Substitutions in a minibinder against a Microvirga DUF6894 domain-containing protein

Target sequence: MPRYFFHTFNGSAHPDTEGTELPGLEEAREEAVQTAGEIIRGQSKKSWKGCDWHMEVTDAAGRALFRLRFSLEELSGATS

Starting binder, 87 residues: DPNPYEYIIRNKKGNILFELVLSPDEENIYEKAKKFIEKILEKGGLDPKRFKRNLEELKELYEKGEKREFIRIFTRIIRILRVYVQQ

The predicted pose of the binder on its target:
Amino acid sequence: MPRYFFHTFNGSAHPDTEGTELPGLEEAREEAVQTAGEIIRGQSKKSWKGCDWHMEVTDAAGRALFRLRFSLEELSGATS
Amino acid sequence: DPNPYEYIIRNKKGNILFELVLSPDEENIYEKAKKFIEKILEKGGLDPKRFKRNLEELKELYEKGEKREFIRIFTRIIRILRVYVQQ
């Protein structure tokens, strides 16, 4: 069963050194969304403005497979 | 039989804050996982009730003998906690 590594970047790097065995890429995408959602939910009081939050998922060889991004963008007409 | 998992959380200087070796075939994997999560929450100053539902899910998976899913969920929890304690 392939192993996928879910690396979080929120201004600092948080490498996934354990990895998770999953049947394939579809399951890896679902796991990434679930993990990212839980992390973001716990950081709701953080300042998100200008934050480059992302999760990069790699295989066991370190090959980047896909990336999730989450950001808050203030639209200029609202508060500038 | 999967190889044992080594769970390591480090500070920004690279020093180990938390470490656990866990095998899916261990008879006491739930108690080891629970104690590890609780230790991280306490030392990290995090709300101990934050992961109550996750611990209930781990217990159910353990009681059903769903070892692969147990490791998947536990690994997810550690991935989340790693981000929180390095803030």
């Amino acid at each position: 069963m392939p192993r996928y590594f879910f690396h979080t970047f929120n201004g600092s790097a948080h490498p996934d050194t354990e990895g998770t065995e999953l049947p394939g890429l579809e399951e890896a995408r679902e796991e990434a969304v679930q993990t990212a959602g839980e992390i973001i939910r716990g950081q709701s009081k953080k300042s998100w403005k200008g934050c480059d939050w992302h999760m990069e998922v790699t295989d066991a060889a370190g090959r980047a497979l896909f990336r999730l991004r989450f950001s808050l963008e203030e639209l200029s007409g609202a508060t500038s | 039989d999967p190889n044992p998992y080594e769970y390591i959380i480090r500070n920004k200087k690279g020093n180990i804050l938390f470490e656990l070796v866990l095998s899916p075939d261990e008879e006491n994997i739930y108690e080891k996982a629970k104690k590890f999560i609780e230790k991280i929450l306490e030392k990290g100053g995090l709300d101990p009730k934050r992961f109550k539902r996750n611990l209930e899910e781990l217990k159910e998976l353990y009681e059903k003998g769903e070892k692969r899913e147990f490791i998947r969920i536990f690994t997810r929890i550690i991935r989340i906690l790693r981000v929180y304690v390095q803030q």

The site combines a target helix carrying E31, Q34, T35, E38, I39, R41 and G42, an acidic loop running through D16, E18 and E21, and the strand residues F6 and T8. The binder meets it mainly with helix 3.

All structures and outcomes here are computed rather than measured, and each change in binding reflects how a structure prediction model rates that mutant's interface. Each mutant is made from, and compared with, the best binder so far, called the baseline.

Mutant 1. What happens with Y7R in strand 1 and R82H in helix 3?

Prediction: The calculation disfavors the pair. R7 keeps the tyrosine's contact with target E18 and adds a salt bridge, but H82 gives up the arginine's bridge to that same glutamate. The new ion pair apparently does not compensate for the old one.

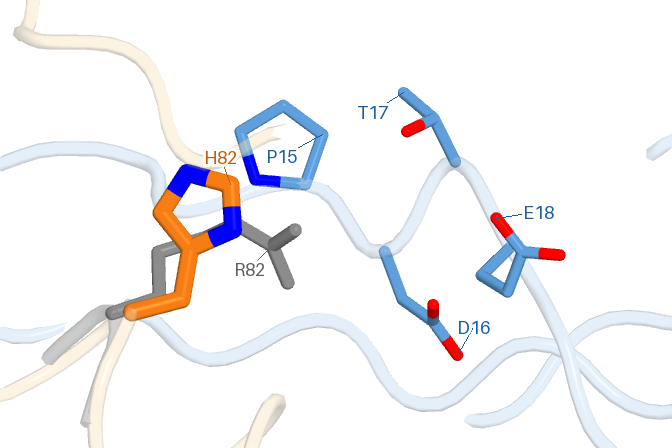
R82H near target D16 and E18, with the old side chain gray, the new one orange and target residues blue. Throughout, dashed lines are the polar contacts of just the one model drawn; a bond that most other predictions lack is treated as absent in the text.

Mutant 2. How do R72E and Y84Q, both in helix 3, fare?

Prediction: They are strongly disfavored, and the binder cannot be placed with confidence. In the baseline, R72 lies against target T20 and L22 and pairs with E31, while Y84 covers target I39, G42 and Q43. Repulsion from E31 and loss of the ring's packing could both contribute.

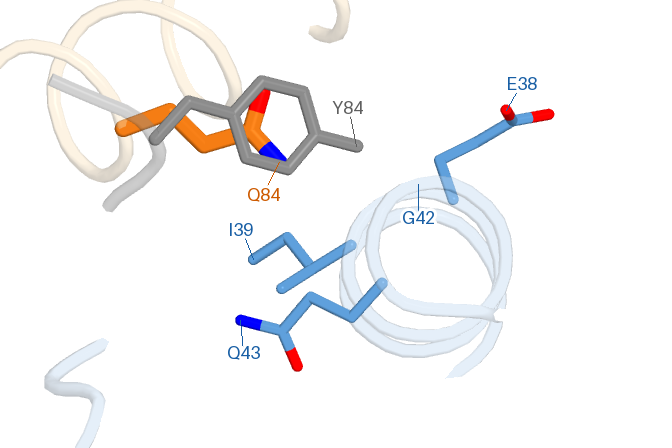
Y84Q with target E38, I39, G42 and Q43.

Mutant 3. What about I80V and Y84L in the same helix?

Prediction: This mutant is favored and becomes the baseline. V80 meets target E38 and I39 as isoleucine does. L84 retains only target G42, giving up the tyrosine's packing on I39 and Q43 and its hydrogen bond to the E38 backbone. Smaller nonpolar side chains may let the helix settle more easily, though the contacts alone do not explain the gain.

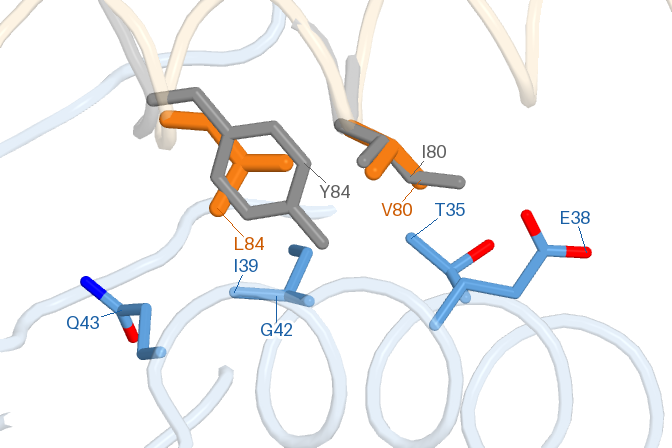
I80V and Y84L facing target E38, I39, G42 and Q43.

Mutant 4. What follows from R76S in helix 3 and Q87R at the C-terminus?

Prediction: The calculation strongly disfavors them. R76 forms a salt bridge with target E31 and rests along Q34 and T35, whereas the short serine manages only a hydrogen bond to E31. That loss probably outweighs the new contact between R87 and target Q43.

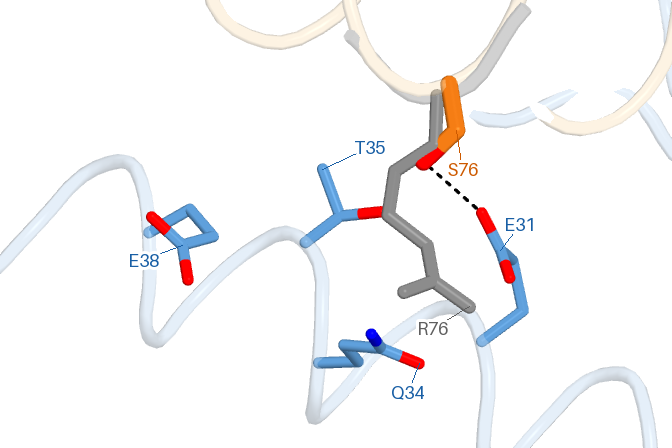
R76S beside target E31, Q34 and T35.

Mutant 5. Do the loop substitutions K12R and Q86H change the picture?

Prediction: The outcome is about even, so the baseline stays. Position 12 loses only a glancing contact with target S12. H86 still leans on target H14 without the glutamine's hydrogen bond, suggesting that this bond matters little.

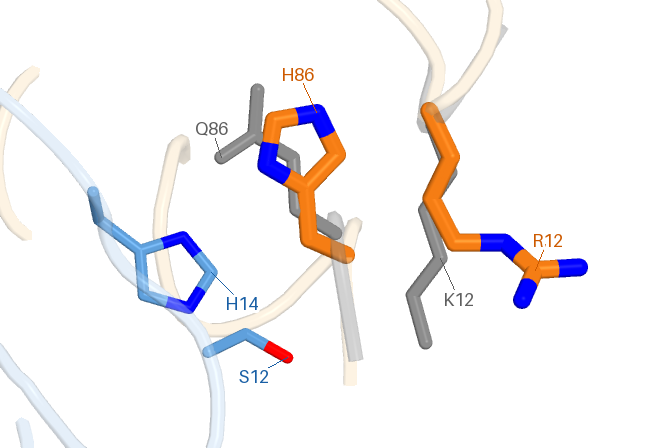
K12R and Q86H near target S12 and H14.

Mutant 6. How does helix 3 respond to R79Y and V80Y?

Prediction: The pair is heavily disfavored, with no reliable binding pose. Baseline R79 bridges target D16 and E31, hydrogen-bonds to T20 and T35, and touches F6. Tyrosine cannot reproduce that charged network, and a ring at position 80 may also crowd the target helix.

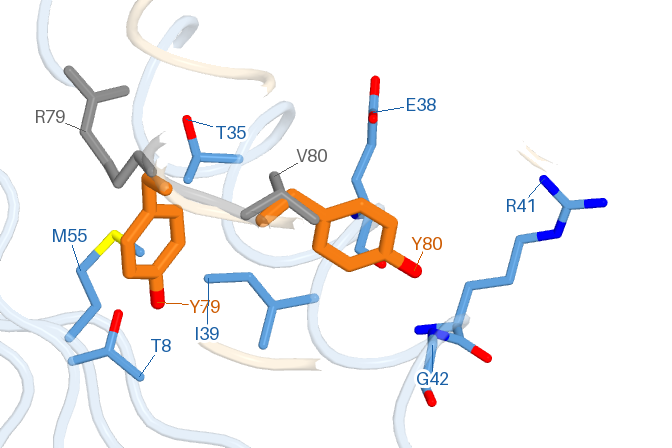
R79Y and V80Y laid onto the earlier design's pose, near target T8, T35, E38 and I39.

Mutant 7. What do R72K and L84I do in helix 3?

Prediction: The calculation is essentially indifferent, and neither is kept. K72 only grazes target E31, and I84 has no stable partner. Meanwhile binder R50 and N54 form new polar contacts with target E38, which may offset these and other losses.

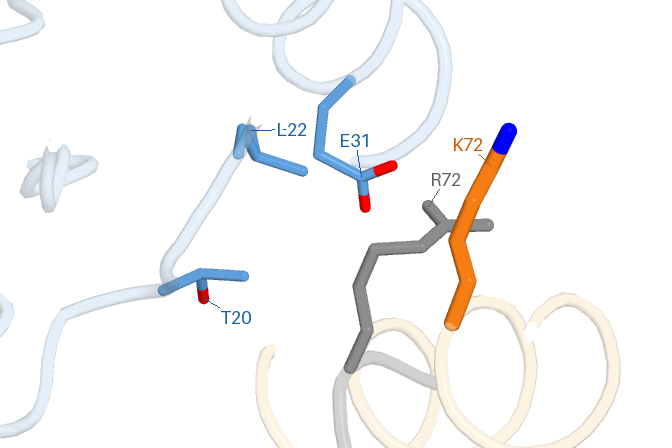
R72K with target T20, L22 and E31.

Mutant 8. What if E6K in strand 1 accompanies R76D?

Prediction: This mutant is strongly disfavored, and its placement on the target is uncertain. E6 has only marginal contact with target E18, so position 76 is the likelier cause: aspartate puts a negative charge where arginine pairs with target E31.

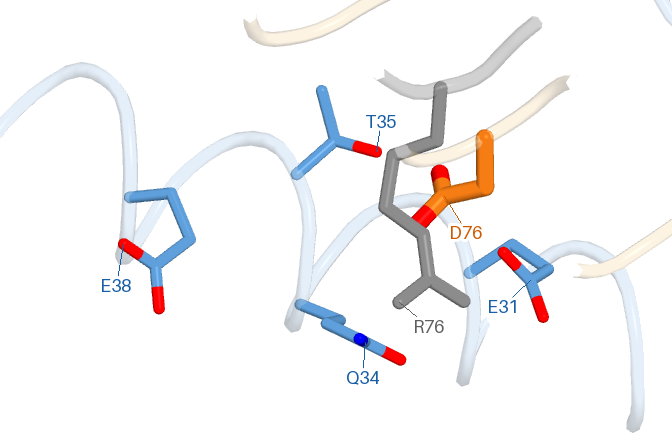
R76D beside target E31, Q34, T35 and E38.

Mutant 9. How does E6Y fare alongside R50Y in helix 2?

Prediction: They are neither favored nor disfavored, leaving the baseline in place. Position 6 still just brushes target E18. Y50 removes a positive charge near target R41, packs against that residue and makes a backbone hydrogen bond to it. These seemingly helpful contacts do not explain the level result.

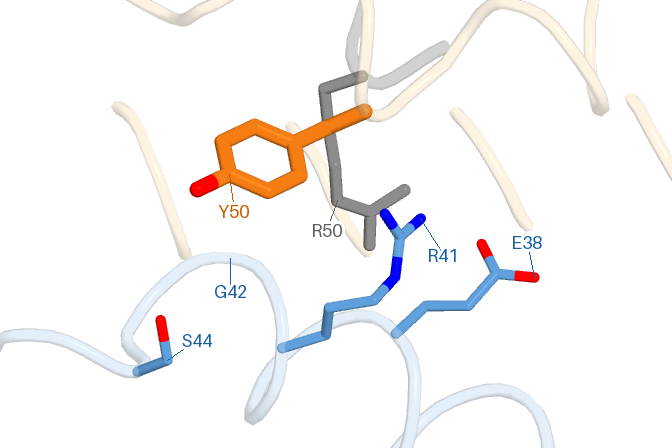
R50Y near target E38, R41 and G42.

Mutant 10. What comes of P24R, in a loop, together with R50L?

Prediction: The calculation favors them, and both enter the baseline. Position 24 has no lasting target contact either way. L50 makes a backbone hydrogen bond to target R41 and nestles against G42 and K45, while binder N54 gains a hydrogen bond to target E38. Since tyrosine also removes the charge, leucine's particular fit may be what helps.

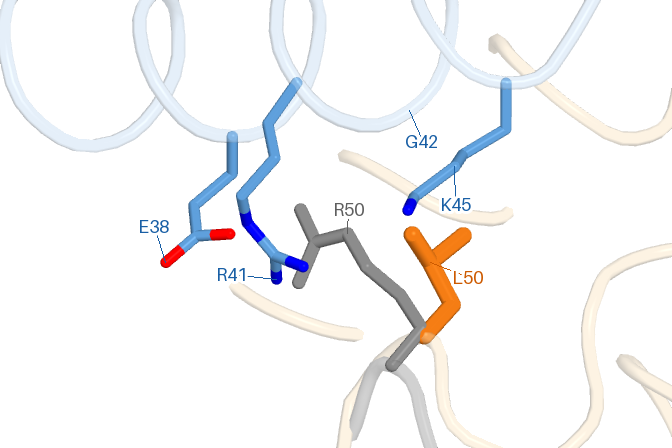
R50L among target E38, R41, G42 and K45.

Mutant 11. What is the effect of F51H in helix 2 with R76K?

Prediction: The pair is disfavored by a wide margin. K76 touches target E31 and hydrogen-bonds to Q34, but the salt bridge and T35 packing disappear. H51 loses faint contacts with target E38 and R41. Positive charge alone seems insufficient at 76, although replacing the phenylalanine may also disturb the binder.

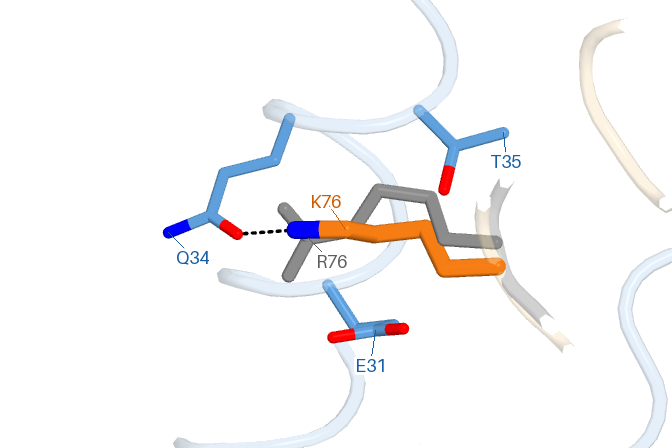
R76K with target E31, Q34 and T35.

Mutant 12. How do the loop substitution L46F and R76A fare together?

Prediction: They are strongly disfavored, and no convincing complex emerges. Alanine has neither the reach nor the charge to pair with target E31. The mutant also replaces the leucine resting on target K46, so the cost cannot be assigned to one substitution.

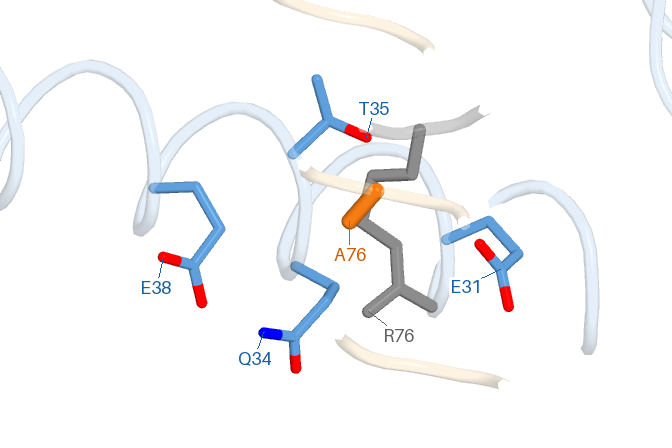
R76A near target E31, Q34 and T35.

Mutant 13. What about P2V near the N-terminus, with L84F?

Prediction: The calculation shows no clear preference, and the baseline stands. V2 touches target R3 as proline does. F84 spreads over target I39, G42 and Q43, but binder V83 loses target I39 and binder L50 loses target G42. The ring appears to redistribute packing more than add to it.

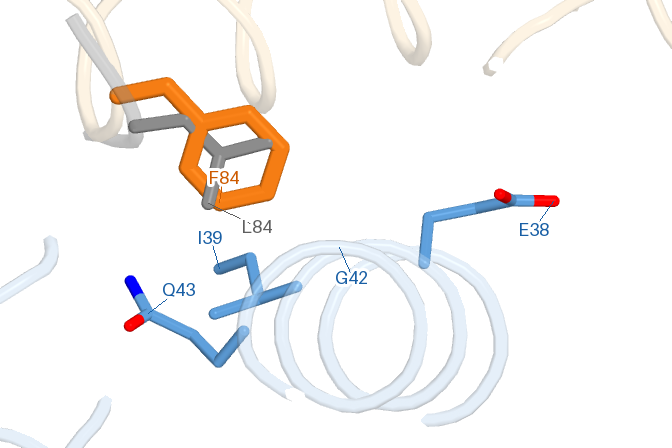
L84F facing target I39, G42 and Q43.

Mutant 14. Where do Y7H and L84K lead?

Prediction: This combination is sharply disfavored. H7 stays against target E18 and adds a hydrogen bond, while K84 trades packing on target G42 for contact with I39 and hydrogen bonds to the I39 and R41 backbone. These bonds may not repay the cost of putting a charge on a largely nonpolar patch. Binder R68 also loses its salt bridge to target E21.

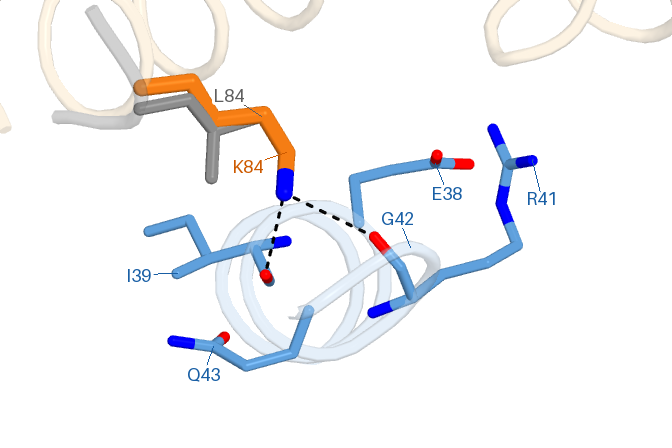
L84K beside target I39, R41 and G42.

Mutant 15. What happens when L46W joins R68K in helix 3?

Prediction: The calculation disfavors this mutant. W46 meets target G42 instead of K46, and K68 does not maintain the salt bridge to target E21. Binder P2 and Y7 also lose their contacts, suggesting a looser fit along that edge.

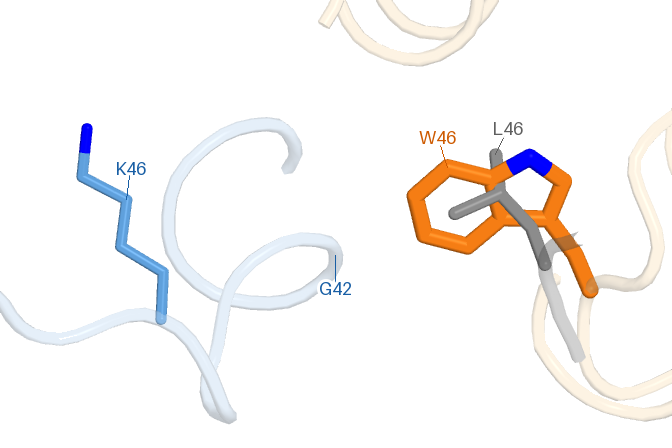
L46W with target G42 and K46.

Mutant 16. How does L46F fare with V80F?

Prediction: The pair is strongly disfavored. F46 loses leucine's contact with target K46. F80 keeps target E38 and I39 and extends to G42, which binder L84 no longer touches. The larger ring may prop the helices apart, though either substitution could be responsible.

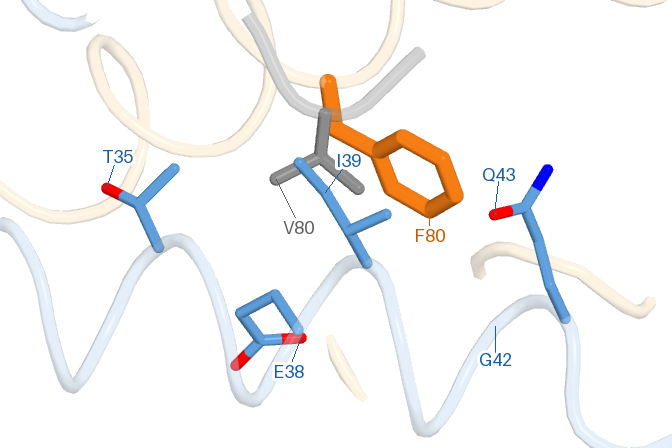
V80F near target E38, I39 and G42.

Mutant 17. What do L50Q and F51Q do in helix 2?

Prediction: They are disfavored. Q50 hydrogen-bonds to the backbone of target E38 but abandons leucine's contacts with R41, G42 and K45, and Q51 finds no steady partner. Binder N54 loses its bond to target E38, and binder R53 approaches the like-charged target R41. Lost packing and added repulsion are plausible causes.

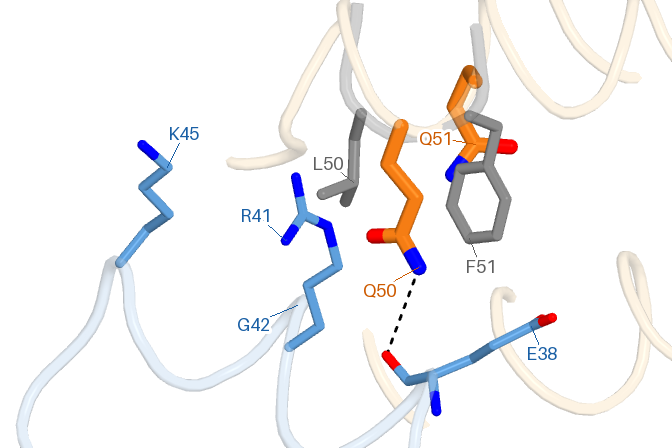
L50Q and F51Q with target E38, R41, G42 and K45.

Mutant 18. What results from Y5T in strand 1 and T75K in helix 3?

Prediction: The calculation favors the pair, which becomes the baseline. T5 packs against target E18, where tyrosine has no steady contact. T75 only skims target E18 to T20, whereas the longer lysine hydrogen-bonds to the G19 backbone. Binder R79 also shifts its packing from target T35 to D16. Both substitutions may improve the fit to this acidic loop.

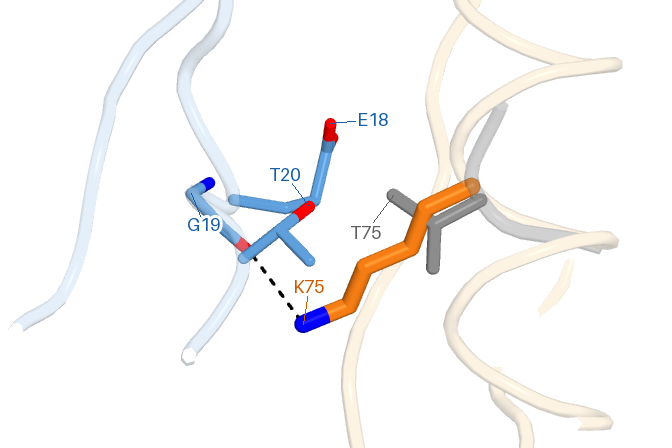
T75K beside target E18, G19 and T20.

The best design overall carries Y5T, P24R, R50L, T75K, I80V and Y84L. It is strongly favored over the start, with a confidently predicted interface.

Final sequence: DPNPTEYIIRNKKGNILFELVLSRDEENIYEKAKKFIEKILEKGGLDPKLFKRNLEELKELYEKGEKREFIRIFKRIIRVLRVLVQQ

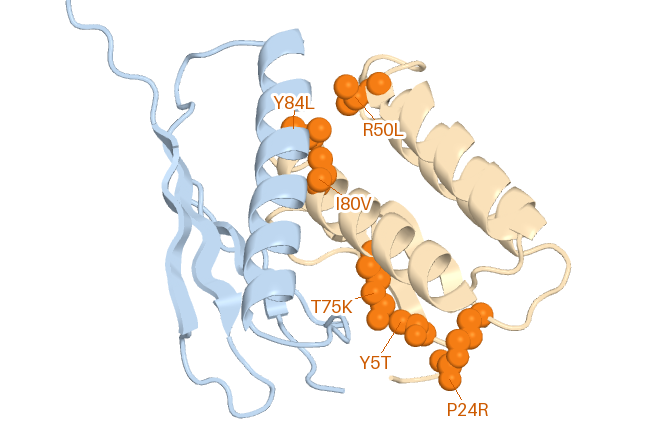
The whole final complex, with the target pale blue, the binder pale orange and side chains that differ from the start as orange spheres.

What does this target want from a binder? The predictions favor an arginine-rich helix facing its acidic residues. Binder R76 and R79 appear central, converging on target E31, with R79 also reaching D16. Every mutant replacing either is strongly disfavored, even with lysine at 76, although each carries a second substitution. Binder R68 and R82 add salt bridges to target E21 and E18, while position 72 tolerates lysine. Binder T5 and K75 are favored together along the acidic loop.

Around target I39 and G42, the predictions favor modest nonpolar side chains: V80, V83 and L84 on helix 3, supported by L50 and the nearby L46. Position 84 also tolerates isoleucine or phenylalanine. With the caution that all substitutions come in pairs, the calculation argues against acids at binder positions 72 and 76, aromatic rings at 46 and 80, lysine at 84 and polar replacements for F51.